Student: The target is an HxlR family transcriptional regulator from Paenibacillus: MSEHSEHNEEYEVCTEVIGEVLKIVAVKRAVHVIGELHDGPQRFNRLRRNLGNISTQSLTVILRHLEQNGIIQRQVMPTMPVTVEYSLTEQGREFEDVLNVIHDWGASRREHRTSLGKASSLSEK

The starting antibody Fv, numbered sequentially along each chain, is: VH: QVQLVQSGAEVKKPGSSVKVSCKASGYTFSSHNMSWVRQAPGQGLEWIGGIRRYLDKTNYNAKFQGRVTITVDKSTTTAYMELSSLRSEDTAVYFCARVFIGSSSYSLDVWGQGTTVTVSS VL: DIQMTQSPSSLSASVGDRVTITCKASQSVQKYVAWYQQKPGKAPKFLIYAGSNRASGVPDRFSGSGSGTDFTLTISSLQPEDFATYFCQQTYSRPFTFGQGTKLEIK

Predicted complex (target, then binder):
């Protein structure tokens, strides 16, 4: 739709805020990475295995994306050799509440569409 | 009012299986994860496992891996926990509990009344 | 697995007393400790989450504190209904382990 109405600026600010949130999860498997880290901190290779042996390149992109958005944090452990663990930030753990709301709405919507399908089938008689 | 109502007490022989049900009401069932916890007589609490609301992903305490299966039936808003190859040390009260995630915590905010499982010859 | 160790295992106290129960994790769990109250024959009751937040409906006399490995539940003035067993739980990393419990008895 063209952006030519007097209300374009208000709609544009609203969609920018929502769009920023949606970009966090728009990266393939970002939700799965967030979900795995609710199990606790994990090293890179453990995450790879828990995500069905996702490629190193794909996981690196996802982790960078989530870190840049403040969802996860990277911790360099003073071990020999040096180890790196990834964990959810407080904001990252709070983001699961957002995902739960999205899921709840989607689950209700699916149930409603199933009910309408049944009602339509019956009324066709 | 949020409520979890569990199936009744069971007496089982060693080597058999038990399946405990947990009927949820008073909230949107898929909006919260569900966990299972047990308590042997005179003992503390032990986390068995849970099921994640989205993707229906189960996670189990390694102690029970291979013997426990957690499932849900969304149409009846009922969670199930099945424990196989029962031993006498599996005698316990089994609880379902709803997960509270607010403020970054996986705490257990609503508990079922408990189901006593007794394993004896 | 993260081990949670409670102290004391039991204690006796009188109505009106201040009581402190401690819980120590075998490694850091940041703030992610919950506390529960359990009366005989009943399911546990949710008291505290994320170290220091009271659950809805929990009286002000209950408070939680701590982070990292050391956590404390305090009951500032015991009431008759507070005699129960108390459990901590770490909710940081699966499996979400519980402390062994602290039985609070009437003197």
């Amino acid at each position: 739709m063209s952006e030519h109405s007097e209300h374009n600026e208000e709609y544009e600010v609203c969609t920018e805020v929502i769009g920023e949130v949606l970009k966090i999860v728009a990266v393939k498997r970002a939700v799965h990475v967030i979900g795995e880290l609710h199990d606790g901190p994990q090293r890179f290779n453990r995450l790879r295995r828990n995500l069905g042996n996702i490629s190193t390149q794909s996981l690196t992109v996802i982790l960078r994306h989530l870190e840049q958005n403040g969802i996860i944090q990277r911790q360099v452990m003073p071990t020999m050799p040096v180890t790196v663990e990834y964990s959810l930030t407080e904001q990252g753990r709070e983001f699961e509440d957002v995902l739960n709301v999205i899921h709840d709405w989607g689950a209700s919507r699916r149930e409603h569409r199933t009910s309408l399908g049944k009602a339509s089938s019956l009324s066709e008689k | 009012q949020v409520q979890l109502v569990q199936s009744g007490a069971e007496v089982k022989k060693p080597g058999s299986s038990v399946k405990v049900s947990c009927k949820a009401s008073g909230y949107t069932f898929s909006s919260h994860n569900m966990s299972w916890v047990r308590q042997a007589p005179g003992q503390g609490l032990e986390w068995i496992g849970g099921i994640r609301r989205y993707l229906d992903k189960t996670n189990y305490n390694a102690k029970f891996q291979g013997r426990v299966t957690i499932t849900v039936d969304k149409s009846t808003t009922t969670a199930y926990m099945e424990l196989s190859s029962l031993r006498s040390e599996d005698t316990a009260v089994y609880f379902c509990a709803r997960v509270f995630i607010g403020s970054s915590s996986y705490s257990l905010d609503v508990w079922g009344q408990g189901t006593t499982v007794t394993v004896s010859s | 697995d993260i081990q949670m160790t409670q102290s004391p295992s039991s204690l006796s106290a009188s109505v009106g007393d201040r009581v402190t129960i401690t819980c120590k994790a075998s490694q850091s769990v940041q703030k992610y400790v919950a506390w529960y109250q359990q009366k005989p024959g009943k399911a546990p009751k949710f008291l505290i989450y994320a170290g220091s937040n009271r659950a809805s409906g929990v009286p002000d006399r209950f408070s939680g504190s701590g982070s990292g490995t050391d956590f404390t539940l305090t009951i500032s003035s015991l009431q008759p209904e507070d005699f129960a067993t108390y459990f901590c739980q770490q909710t940081y990393s699966r499996p979400f382990t519980f402390g062994q419990g602290t039985k609070l008895e009437i003197k």

Tutor: All the structures and binding outcomes we discuss are computed predictions, not measurements.

Student: What is the verdict on heavy T28S with heavy R53M?

Tutor: Beneficial, by prediction. In CDR-H1, T28 has no stable contact, whereas S28 hydrogen-bonds to target D104. In CDR-H2, R53 rests against target N100 and hydrogen-bonds to it, while M53 only grazes target H103. Heavy S30 and Y54 gain hydrogen bonds to target D104 and E96 respectively, though heavy Y106 loses its bonds to target H38 and E96. Neither mutation can be credited alone, and both enter the working design.

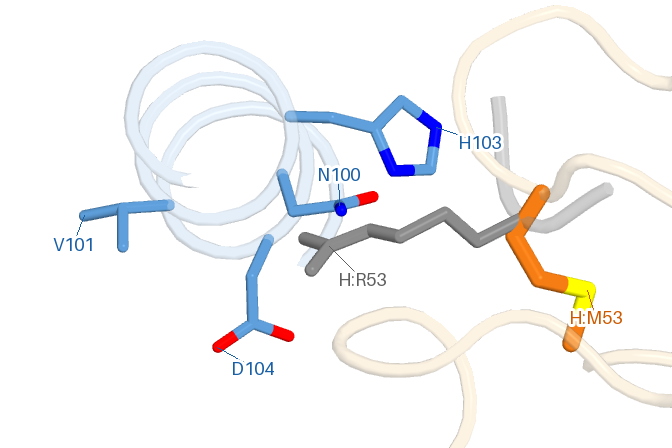
Heavy R53M near target N100, H103 and D104, with the old side chain gray, the new one orange and target residues blue. Only one of the repeated predictions is pictured each time, with dashes for its possible hydrogen bonds; the text goes by what most predictions agree on, which may be fewer bonds.

Student: True or false: light Y32K would cost the antibody some binding.

Tutor: True, and the predicted loss is large. In CDR-L1, Y32 lies against target R93. Lysine would replace that aromatic surface with a positive charge beside another, which plausibly repels. The mutant has no reliable modelled pose, so this is only an inference. Tyrosine stays.

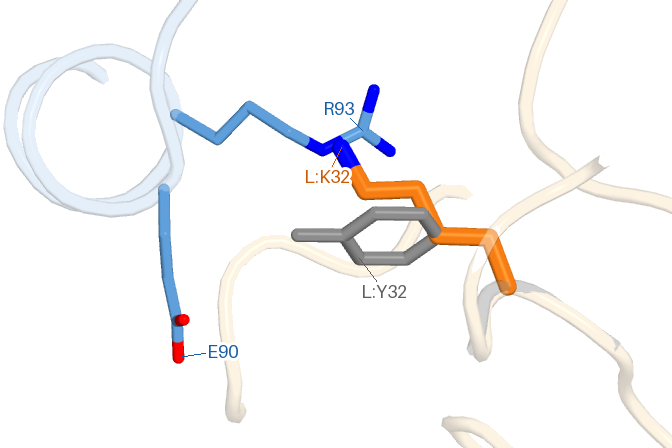
Light Y32K, laid onto the working design's pose, near target E90 and R93.

Student: After heavy S104G, how well does the antibody bind?

Tutor: Probably better than before, the predictions say. In CDR-H3, S104 only brushes target H38 and R93, while G104 hydrogen-bonds to R93 through its backbone. Dropping the side chain may let the loop settle against that helix. Light K31 also gains packing against target E90, although heavy R52 loses its hold on target G35. Glycine joins the working design.

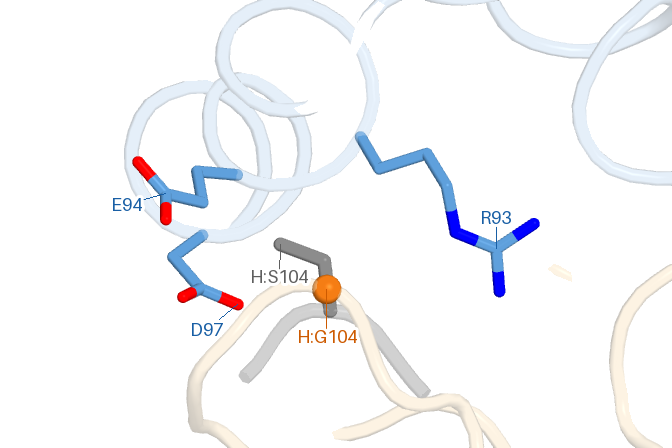
Heavy S104G with target R93, E94 and D97.

Student: Should heavy S30T go into the affinity-maturation round?

Tutor: Optional; predicted binding seems unaffected. Threonine keeps the hydroxyl and the hydrogen bond from this CDR-H1 position to target D104. It also leans on target H103, with no evident benefit, so we keep serine.

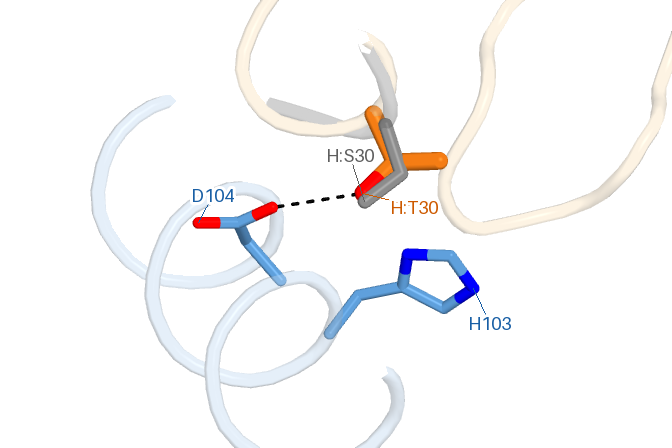
Heavy S30T beside target H103 and D104.

Student: What is the verdict on heavy S31M plus light F96Y?

Tutor: Neutral, as computed. Heavy S31 touches target D104, and the longer methionine also reaches target N100 and V101. In CDR-L3, F96 skims target H38 and D39, whereas tyrosine hydrogen-bonds to the H38 backbone and to D39. However, light R94 loses its salt bridge to target D39, so gains and losses may cancel. Neither mutation is kept.

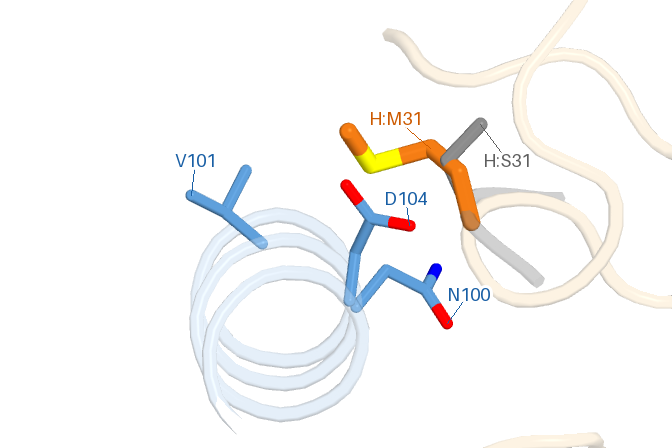
Heavy S31M with target N100, V101 and D104.

Student: True or false: heavy S105E would leave binding intact.

Tutor: False; binding is predicted to drop. In CDR-H3, S105 has a glancing contact with target R93, and glutamate has an equally faint one with target H38. Heavy R52 and K57 even gain hydrogen bonds to the target backbone, so the contacts don't explain the loss. An extra negative charge may be unwelcome near this acidic surface. Serine remains.

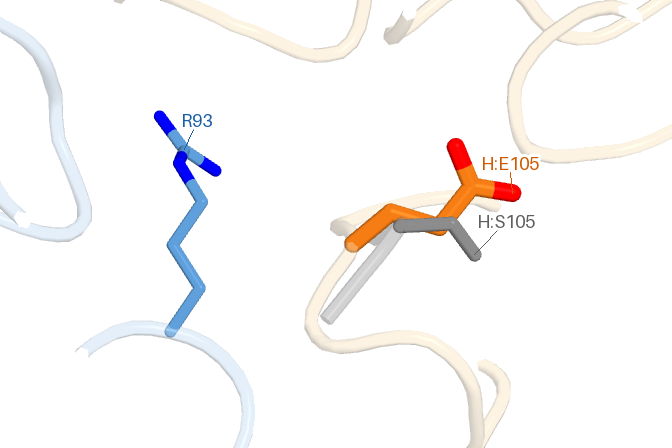
Heavy S105E near target R93.

Student: How well does the antibody bind after light Y32I?

Tutor: It is expected to bind less well. Isoleucine still meets target R93, but packing disappears between light K31 and target E90, and between heavy N59 and target D39. Since an uncharged replacement also falls short, repulsion cannot be the whole story here. The flat tyrosine ring probably suits arginine's guanidinium group better than either lysine or isoleucine does, and we retain it.

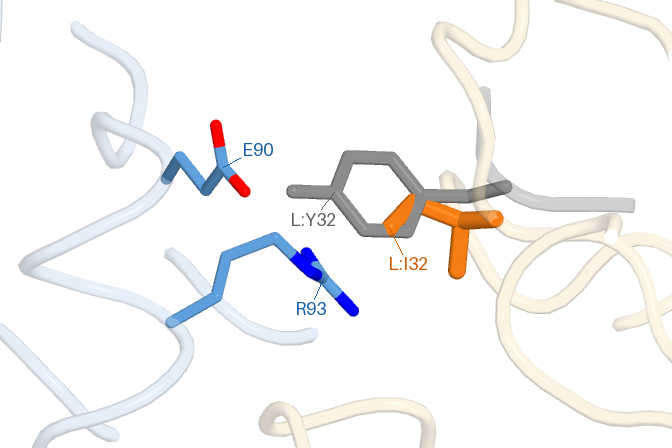
Light Y32I with target E90 and R93.

Student: Does heavy S30R belong in the affinity-maturation round?

Tutor: It is optional, with computed binding about the same. Arginine trades serine's hydrogen bond to target D104 for packing along target H103, D104 and A107 and a salt bridge to target E111. Ordering and desolvating a long, charged side chain may cost what those contacts earn. The working design is unchanged.

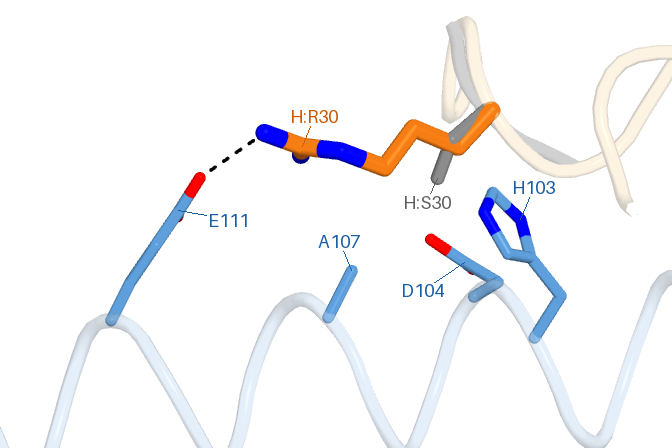
Heavy S30R alongside target H103, D104, A107 and E111.

Student: And the verdict on heavy S103V?

Tutor: Neutral in the predictions. Serine and valine both make only marginal contact with target E94 and D97, suggesting that this CDR-H3 side chain contributes little. We stay with serine.

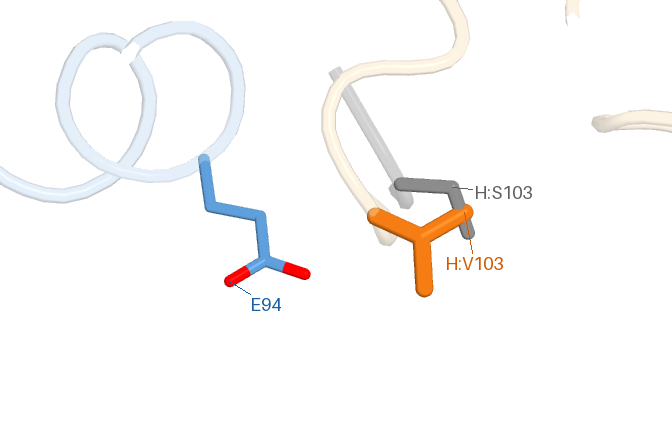
Heavy S103V near target E94.

Student: True or false: heavy I101E with heavy G104N would cost some binding.

Tutor: True; modelled binding falls sharply. Heavy I101 rests against target D97, but glutamate hardly reaches it, perhaps because the acids repel. Heavy N104 contacts target H38 in place of glycine's backbone bond to target R93. Heavy S30 also loses its bond to target D104, and heavy L55 its packing against target V31. Either CDR-H3 mutation could be responsible, and both are dropped.

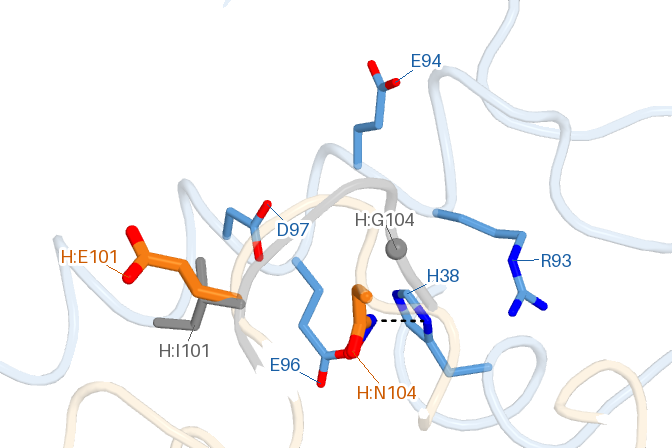
Heavy I101E and G104N with target H38, R93, E94, E96 and D97.

Student: After heavy R52L, how well does the antibody bind?

Tutor: Probably better, according to the predictions. In CDR-H2, R52 contacts target H38 and forms salt bridges with target D39 and E96. Leucine gives up those bridges and nestles against target G35 and H38. Heavy N33 switches its hydrogen bond from target E96 to N100, which the heavy Y54 backbone now bonds to as well. Heavy S30 exchanges its bond to target D104 for packing. A compact hydrophobic side chain may fit the helix surface at that glycine well enough to outweigh the lost charge pairs. Leucine enters the working design.

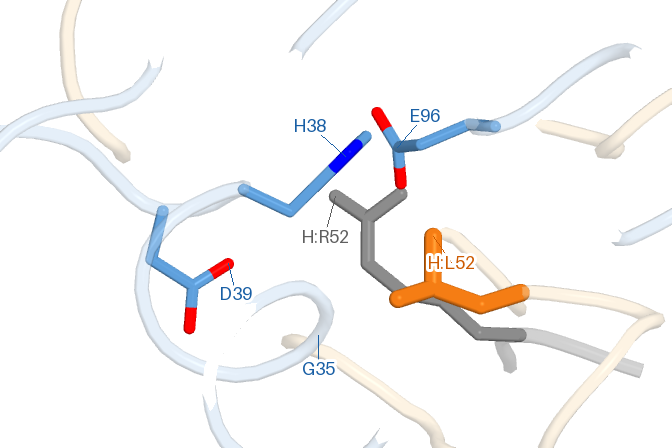
Heavy R52L among target G35, H38, D39 and E96.

Student: Should heavy Y54R go into the affinity-maturation round?

Tutor: No; it is predicted to undermine binding. Heavy Y54 lies across target V31, E96, L99, N100 and H103, hydrogen-bonding to E96 and N100. Arginine keeps part of that packing and forms a salt bridge with target E96. But heavy L55 loses contact with target V31, and heavy Y106 loses its bonds to target H38 and E96, which the working design has by now recovered. The ring probably fills this partly hydrophobic patch with less disturbance to its neighbours, and it stays.

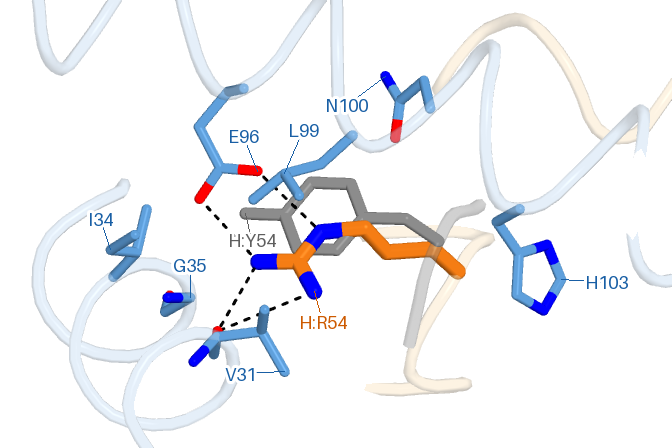
Heavy Y54R with target V31, E96, L99, N100 and H103.

Student: What is the verdict on heavy H32Y with light R94A?

Tutor: Predicted to be neutral. Heavy position 32 only grazes target N100 with either ring. Light A94 keeps arginine's backbone hydrogen bond and packing with target D39. It loses the salt bridge there, but also removes a positive charge near target R46, which may compensate, as may a new bond from heavy S31 to target D104. This mutant is not carried forward.

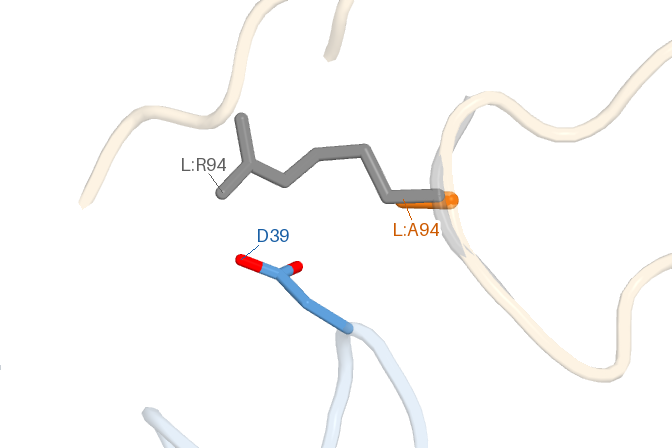
Light R94A beside target D39.

Student: True or false: heavy S31L with heavy G104N would preserve binding.

Tutor: False; computed binding weakens. Heavy S31 only brushes target D97 and N100, while leucine contacts target V101 and D104 and bonds to N100 through its backbone. Heavy N104 presses against target E90 and R93, keeping glycine's backbone bond to R93 but losing the one to target E94. Heavy S28 also loses its bond to target D104. Both mutants containing heavy N104 fare worse, which hints at crowding, but neither isolates it. We keep neither mutation.

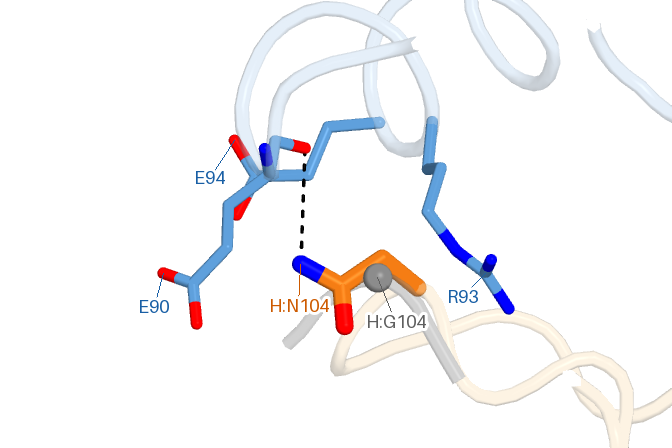
Heavy G104N with target E90, R93 and E94.

Student: Which design ranks best overall?

Tutor: The one carrying heavy T28S, R52L, R53M and S104G. It is predicted to bind far better than the start, with a confidently modelled interface: VH: QVQLVQSGAEVKKPGSSVKVSCKASGYSFSSHNMSWVRQAPGQGLEWIGGILMYLDKTNYNAKFQGRVTITVDKSTTTAYMELSSLRSEDTAVYFCARVFIGSGSYSLDVWGQGTTVTVSS VL: DIQMTQSPSSLSASVGDRVTITCKASQSVQKYVAWYQQKPGKAPKFLIYAGSNRASGVPDRFSGSGSGTDFTLTISSLQPEDFATYFCQQTYSRPFTFGQGTKLEIK

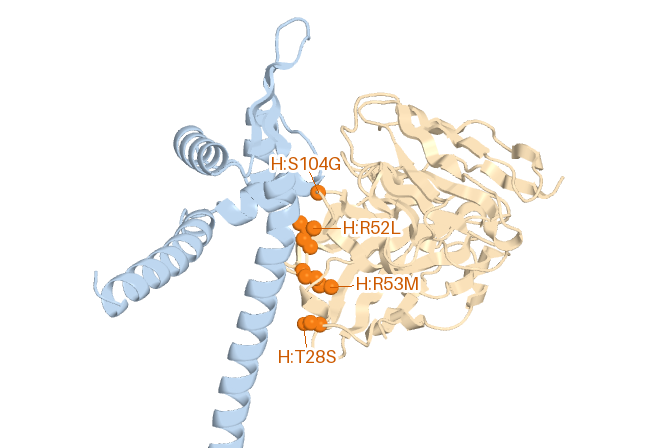
The whole final complex, with the target pale blue, the binder pale orange and side chains that differ from the start as orange spheres.

Student: So what does this target want from a binder?

Tutor: The predictions favor close packing and hydrogen bonds along its helices. That means aromatic rings at heavy Y54, over target V31 and L99, and at light Y32, against target R93. They also favor leucine at heavy 52, against target G35 and H38, and glycine at heavy 104, whose backbone bonds to target R93 and E94. Heavy S28 and M53 are supported only as a pair.

In the final model, heavy I101 lies against target E94 and D97, and heavy Y106 links target H38 and E96. Heavy K57 pairs with target E36 and D39, and light K31 with target E90. The substitutions at heavy 30 and 103 make little difference.

The predictions argue against replacing heavy Y54 or light Y32, adding glutamate at heavy 105 and, less certainly, introducing glutamate at heavy 101 or asparagine at heavy 104. Although the site is acidic, a salt bridge alone promises little: arginine forms one at heavy 30, 52 or 54, yet never outranks the uncharged alternative.